Side-chain edits to a minibinder against dynein light chain

A phenylalanine projects from a strand of the target, dynein light chain from Sordariomycetes, and the starting minibinder folds around it, laying a strand alongside and a helix over the ring. Every structure and binding outcome here is a computed prediction, and none comes from an experiment.

Target sequence: MADAKSTSPAPREKLEAQVKSADMTEDMQQECIEVAQEAMAKFTIEKDIAQHIKRTFDERKGPTWHCIVGRNFGSFVTHETKHFIYFYLGHCAILLFKTQ

Starting binder, 70 residues: MSYLERLTELFRREAPGAEIKKAFQDGENLFFEIEIDNYEQARRIERIGRRFLAETGQGVIVMMKLKPPQ

Co-folded model of the target and the binder:
Amino acid sequence: MADAKSTSPAPREKLEAQVKSADMTEDMQQECIEVAQEAMAKFTIEKDIAQHIKRTFDERKGPTWHCIVGRNFGSFVTHETKHFIYFYLGHCAILLFKTQ
Amino acid sequence: MSYLERLTELFRREAPGAEIKKAFQDGENLFFEIEIDNYEQARRIERIGRRFLAETGQGVIVMMKLKPPQ
């Protein structure tokens, strides 16, 4: 029997990612997406989402990572080879990159 | 002209020597990958992009990479 209360946002914990540009291994791209999905489940403020992603990658991969989350923004950066990704989760743009 | 075309032309005109490797519009942002020779070019690109954003409200993302040393 269908439960009407169970039909609310069942697979919402996993927003669909759209990678727009990346210089990053496929495995690391997937890790970025998963960490971003976790951050968006925990936080609603873009700055807090970005901070969570940055801190997670600093801890797992070593400093120094930078993350920007938003609808539109200005960003003018150099990045470490094999260490950037630009992607969307839903309507939210996410830029994550490492500098030396 | 689209915002993408306008900004591409501004970069070519006002930051000569920088090489645009990739440029596209996605969502509310323009995205560029640009190879540069030096940080003077990077500062020109930033100034151009920030002014464009300020004048149009169009998000601008520029990922820059220094050309490898000889």
């Amino acid at each position: 029997m269908a439960d009407a209360k169970s039909t609310s946002p069942a697979p919402r914990e996993k927003l669909e990612a759209q990678v727009k540009s990346a210089d990053m291994t496929e495995d690391m791209q997937q890790e970025c997406i998963e960490v971003a999905q976790e951050a968006m489940a925990k936080f609603t403020i873009e700055k807090d989402i970005a901070q969570h992603i940055k801190r997670t990658f600093d801890e797992r991969k070593g400093p120094t990572w930078h993350c920007i989350v938003g609808r539109n923004f200005g960003s003018f950066v150099t990045h470490e080879t094999k260490h950037f990704i630009y992607f969307y989760l839903g309507h939210c743009a996410i830029l994550l990159f490492k500098t030396q | 002209m689209s915002y993408l075309e306008r900004l591409t032309e501004l970069f070519r005109r006002e930051a000569p020597g920088a090489e645009i490797k990739k440029a596209f519009q996605d969502g509310e942002n323009l995205f560029f990958e640009i190879e540069i020779d030096n940080y003077e070019q990077a500062r020109r690109i930033e100034r151009i992009g920030r002014r464009f954003l300020a004048e149009t409200g169009q998000g601008v993302i520029v990922m820059m990479k220094l050309k490898p040393p000889q």

That ring is target Phe76. The binder's third strand pairs with the target backbone from Phe73 to His79, while its first two strands reach toward target Lys20, Ser21, Phe84, Tyr86 and Tyr88. Every edit is to the binder, and each is made on the running best.

1. R50F puts an aromatic ring on the binder's second helix, where Arg50 lies against target Phe76. This design's affinity for the target is estimated to be lower than that of the running best, here the starting sequence. Phe50 still touches Phe76 but finds no new partner. Arginine may suit the position because it can cover the ring while keeping a charged tip in water.

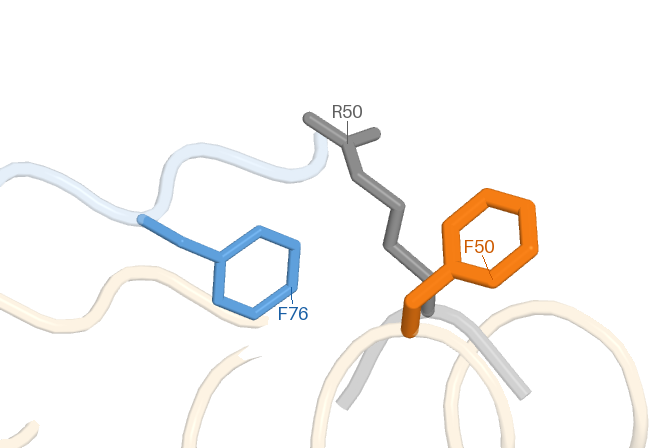
The R50F edit, with the old side chain in gray, the new one in orange and target Phe76 in blue. The close-ups each come from a single predicted structure, whose polar contacts are dashed; the description keeps to bonds found in a majority of the models.

2. F31I replaces the second-strand ring that contacts target Ser21, Phe84 and Tyr86. The model suggests that this leaves affinity lower than before, so Phe31 stays. Ile31 reaches only Tyr86, and several neighboring contacts rearrange. A broad, flat side chain probably spans this patch better than a short, branched one.

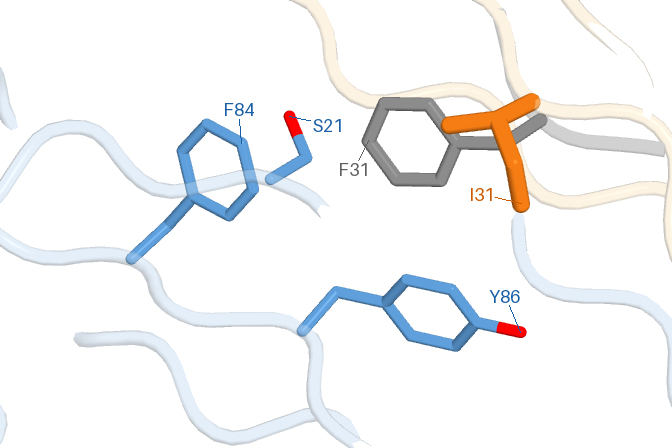
F31I beside target Ser21, Phe84 and Tyr86.

3. M64L alters the third strand, where Met64 rests on target Phe76 and Val77 and pairs with the backbone of Val77 and His79. Predicted affinity after the edit is reduced. Leu64 touches Thr78 instead and keeps the backbone bond to Val77, but not to His79. Methionine's longer, unbranched chain seems better able to reach Phe76.

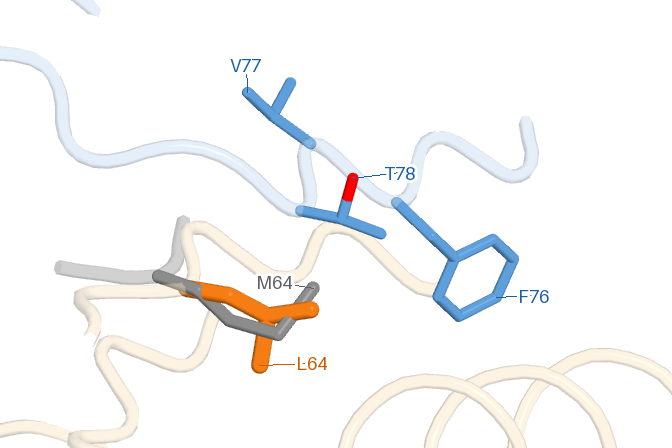
M64L with target Phe76, Val77 and Thr78.

4. D26A trims a first-strand aspartate that leans on target Lys20, forms a salt bridge with it and hydrogen-bonds through its backbone to target Tyr88. The interface is predicted to bind better, and D26A is carried forward. Ala26 touches Lys20 and target Tyr86, and its backbone now bonds to Tyr86. The backbone of binder Glu28 takes up Tyr88, while binder Phe24 loses its contacts. The salt bridge appears dispensable, though with so much shifting the source of the gain is unclear.

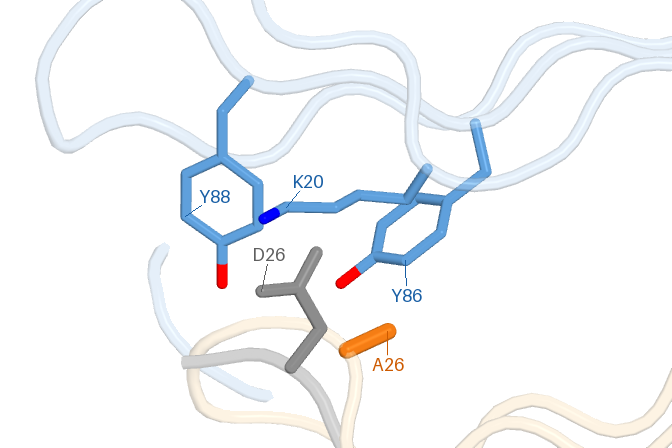
D26A near target Lys20, Tyr86 and Tyr88.

5. L30N makes a second-strand position polar, where Leu30 has no lasting contact with the target. The model puts affinity higher than before, and the edit joins the running best. Asn30 makes no lasting contact either. Nearby, binder Phe24 returns to target Lys20 and Tyr86, and the backbone bond of binder Ala26 moves back to target Tyr88. The effect is presumably indirect, perhaps through the way these binder strands sit.

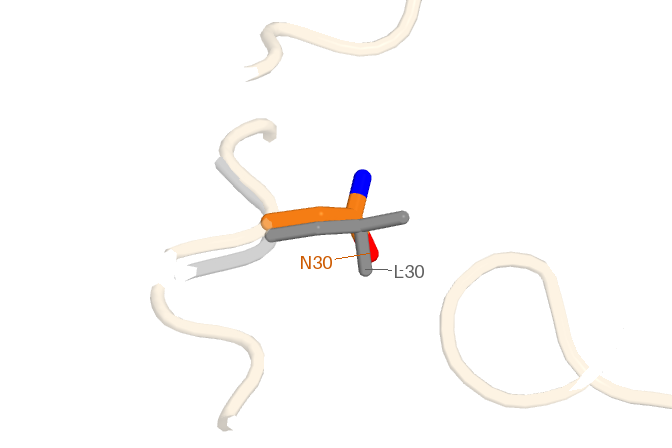
L30N, with no target residue near enough to be drawn.

6. N29Q lengthens a second-strand side chain that touches target Asn72 and hydrogen-bonds to target Tyr88 and the backbone of Arg71 and Phe73. Affinity is estimated to fall below that of the running best. Gln29 lies against Arg71, Asn72 and Phe73, but of the hydrogen bonds it retains only that to Phe73. The extra methylene probably carries the amide past its best position.

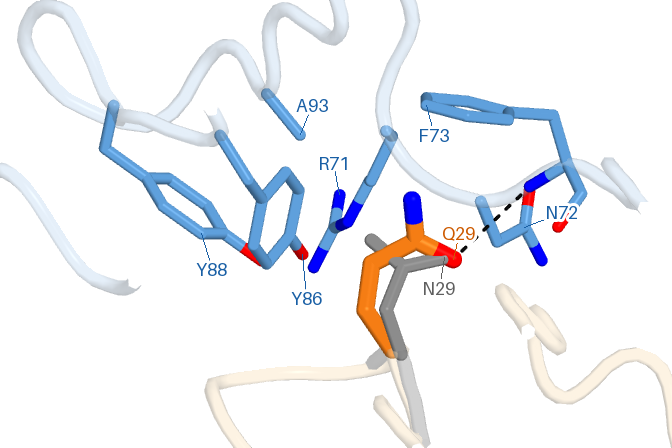
N29Q among target Arg71, Asn72, Phe73, Tyr86, Tyr88 and Ala93.

7. E46R reverses the charge of a second-helix residue that rests against target Phe76. The model suggests that affinity stays about where it was, and Glu46 is retained. Arg46 also contacts Phe76, while binder Met64 loses its backbone bond to target His79. The contact probably relies on the aliphatic stem common to both side chains, with charge mattering little.

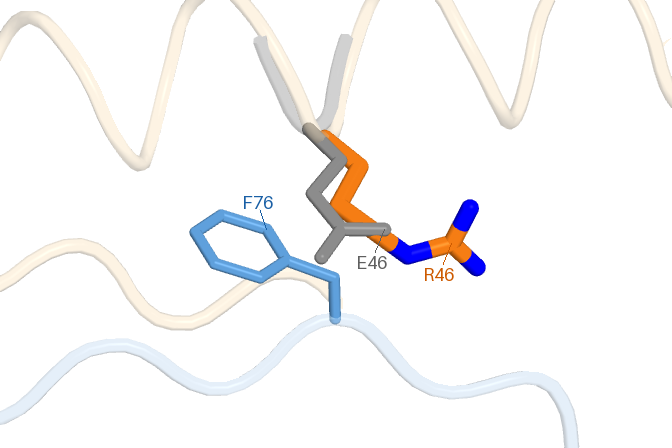
E46R next to target Phe76.

8. L53M edits the same helix farther along, where Leu53 only grazes target Phe73 and Gly74. Computed affinity improves, making this design the running best. Met53 settles against Gly74, binder Glu28 gains a hydrogen bond to target Asn72, and binder Met64 reaches target Thr78. Glycine leaves room above the target backbone, which a longer, flexible side chain plausibly fills.

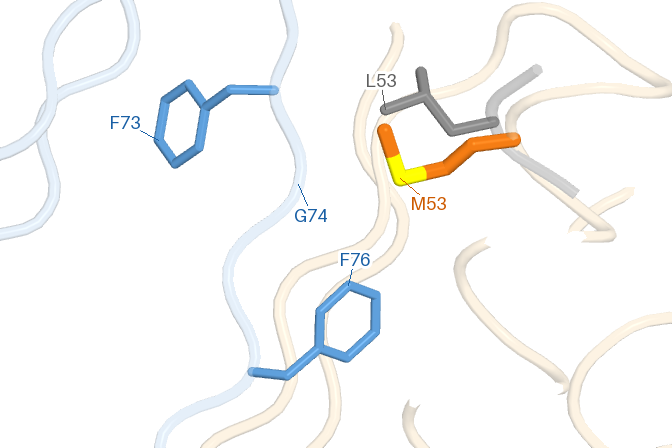
L53M with target Phe73, Gly74 and Phe76.

9. A15V enlarges a binder loop residue that has no persistent target contact. The design's affinity is estimated to be close to that of the running best, and the edit is not kept. Val15 does not engage the target either, which probably explains the indifference.

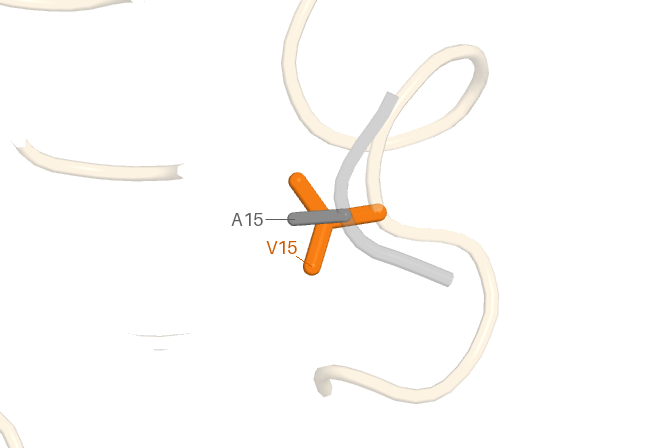
A15V, with no target residue within drawing distance.

10. A26D restores the aspartate where Ala26 now touches target Lys20 and Tyr88 and bonds to Tyr88 through its backbone. The model leaves affinity roughly where it was, so alanine stays. Asp26 keeps those contacts and recovers the salt bridge with Lys20, to no evident benefit. Alanine's earlier advantage may therefore depend on the surrounding sequence, which has since changed.

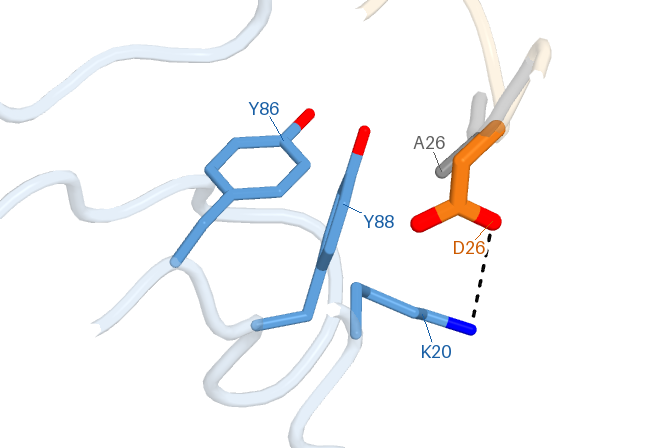
A26D beside target Lys20, Tyr86 and Tyr88.

11. F24I removes a first-strand ring that lies across target Lys20, Ser21 and Tyr86. The resulting interface is predicted to bind better, and Ile24 is carried forward. It touches only Lys20, so the contacts do not explain the gain. Isoleucine's strong preference for strand conformations may help.

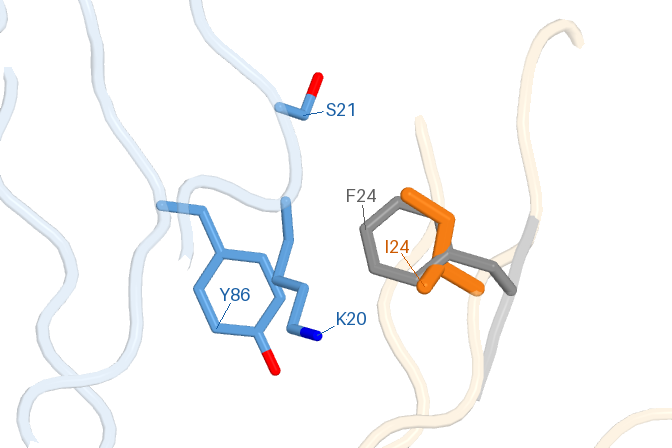
F24I with target Lys20, Ser21 and Tyr86.

12. M63P places proline in the third strand, where Met63 nestles among target Val77, Phe84, Leu95 and Phe97. Predicted affinity is reduced. Pro63 merely brushes Val77 and target His79, and binder Phe31 loses contact with Phe84. Proline likely leaves this hydrophobic pocket underfilled, and its constrained backbone is generally a poor fit for a strand.

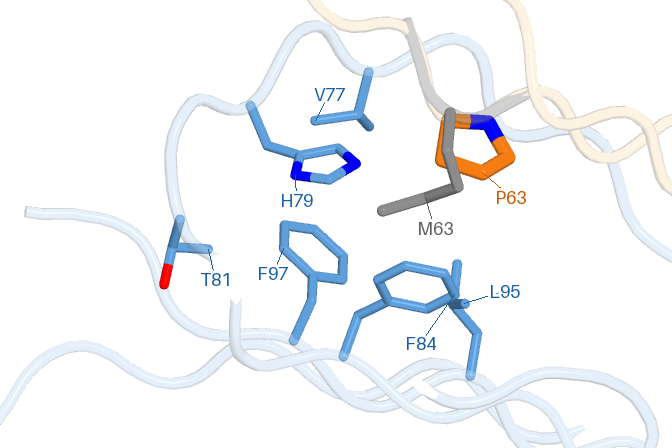
M63P among target Val77, His79, Thr81, Phe84, Leu95 and Phe97.

13. N29G removes the side chain that touches target Asn72 and bonds to target Tyr88 and the backbone of Arg71 and Phe73. Estimated affinity is lower than for the running best. Gly29 loses those bonds and has only glancing contact with target Tyr86 and Tyr88. Taken with the glutamine design, this suggests that the site favors an amide held at asparagine's length.

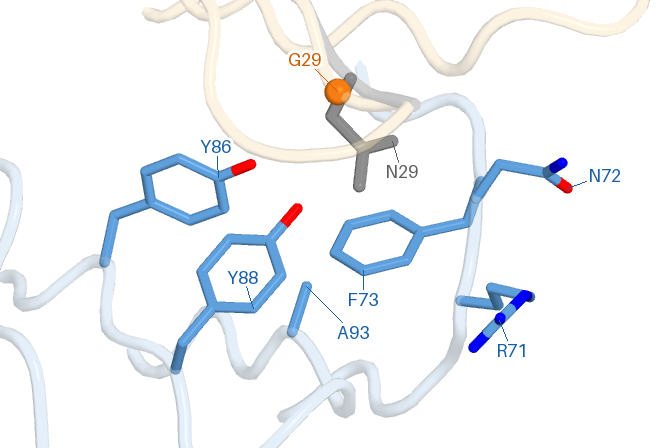
N29G near target Arg71, Asn72, Phe73, Tyr86, Tyr88 and Ala93.

14. M63L puts a branched side chain where Met63 meets target Val77, Phe84, Leu95 and Phe97. The model suggests little change in affinity, and methionine remains. Leu63 holds all of these but Phe97, while binder Phe31 slips off Phe84. Unlike proline, leucine apparently fills enough of the pocket and suits the strand.

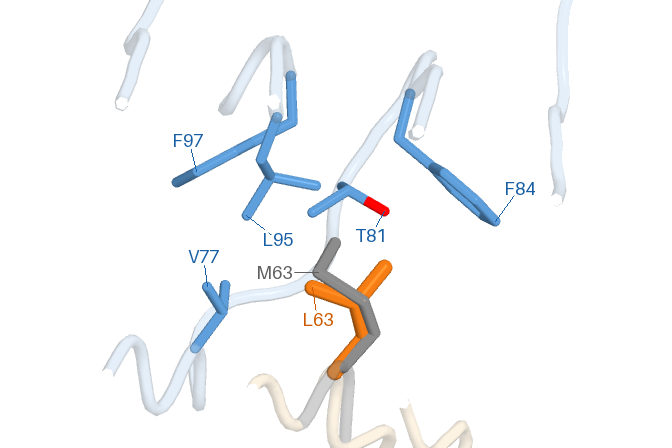
M63L with target Val77, Thr81, Phe84, Leu95 and Phe97.

15. V62Q brings a longer, polar residue into the middle of the third strand, where Val62 contacts target Phe76 and pairs with the backbone of Ser75 and Val77. Computed affinity is greatly reduced. Gln62 preserves the pairing but loses Phe76, as does binder Arg50, although binder Ala42 now touches the ring. Contacts with target Lys20 and Ser21 are lost as well. A compact hydrophobic residue here probably organizes the packing around Phe76, which backbone bonds alone do not secure.

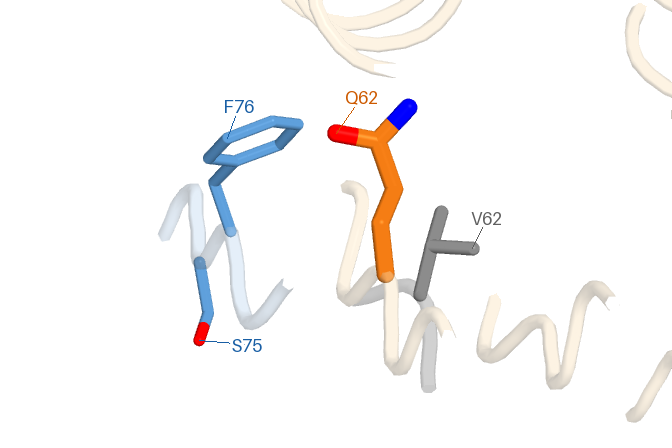
V62Q beside target Ser75 and Phe76.

16. A26I adds bulk where Ala26 meets target Lys20 and Tyr88, with a backbone bond to the latter. The interface is expected to bind worse. Ile26 keeps the same contacts, and binder Lys22 even gains some with Lys20 and target Ser21, so the contacts give no clear reason. Since alanine and aspartate both fare better, a bulky, branched side chain may sit awkwardly here.

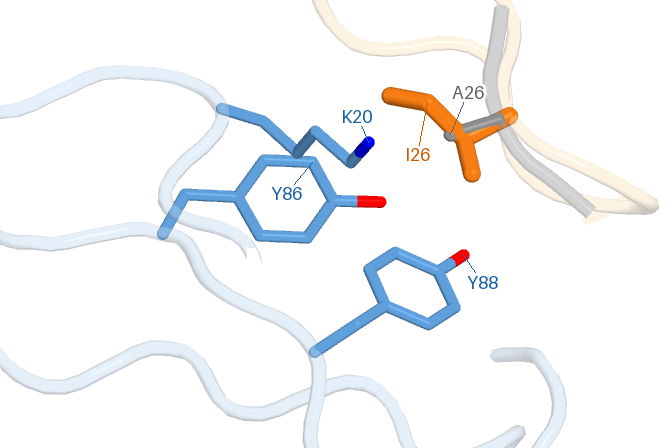
A26I with target Lys20, Tyr86 and Tyr88.

17. V60T swaps a methyl for a hydroxyl in the third strand, where Val60 touches target Phe76 and pairs with the backbone of Phe73 and Ser75. This design's affinity is estimated to be below that of the running best. Thr60 retains all of those contacts. The likely cost is placing a hydroxyl in hydrophobic surroundings without a new hydrogen bond to the target.

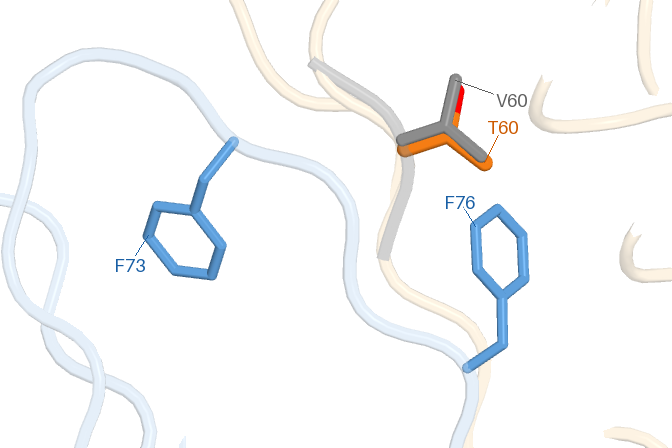
V60T near target Phe73 and Phe76.

18. M64R introduces a charge where Met64 now lies along target Phe76, Val77 and Thr78 and bonds to the Val77 backbone. The model suggests that affinity ends up lower than before. Arg64 keeps those contacts and adds hydrogen bonds to the target backbone at Phe76 and His79. Partly burying its charge may cost more than these bonds return.

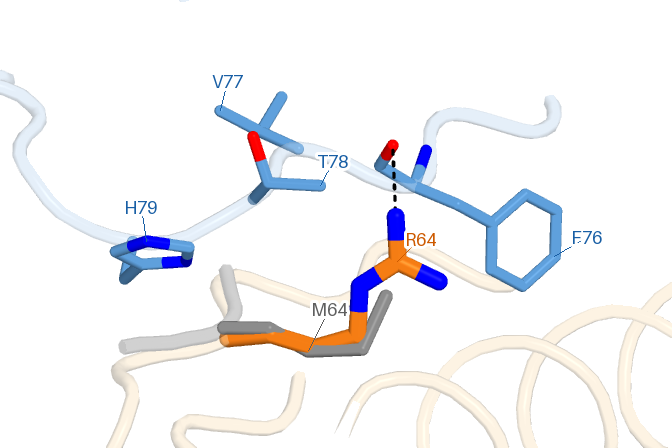
M64R with target Phe76, Val77, Thr78 and His79.

The best of the series is design 11, which combines F24I, D26A, L30N and L53M. It is predicted to bind far better than the start, and its interface is modelled with confidence.

Final sequence: MSYLERLTELFRREAPGAEIKKAIQAGENNFFEIEIDNYEQARRIERIGRRFMAETGQGVIVMMKLKPPQ

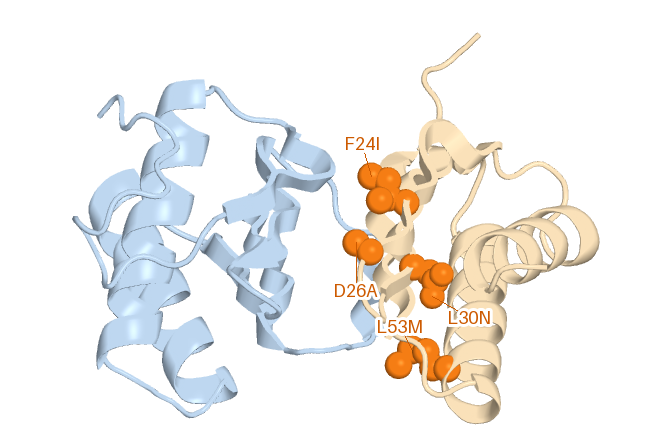
The whole final complex, with the target in pale blue, the binder in pale orange and the side chains that differ from the start as orange spheres.

For this target, the predictions favor a binder strand paired with the target backbone from Phe73 to Val77, with hydrophobic side chains on both faces. Around target Phe76, they prefer valine at binder positions 60 and 62 and methionine at 64. Polar or charged replacements there lower predicted affinity, glutamine at 62 most of all, and leucine at 64 also falls short. On the other face, binder position 63 takes methionine or leucine, while proline is disfavored. On the binder helix, methionine is favored at 53 over target Gly74, arginine is preferred to phenylalanine at 50, and 46 accepts either charge.

On the binder's first two strands, the predictions favor Asn29 for its hydrogen bonds and Phe31 for its reach across target Ser21, Phe84 and Tyr86. For less clear reasons, they also prefer isoleucine at binder position 24, asparagine at 30, and alanine or aspartate over isoleucine at 26. An added salt bridge or hydrogen bond is not in itself enough to raise predicted affinity.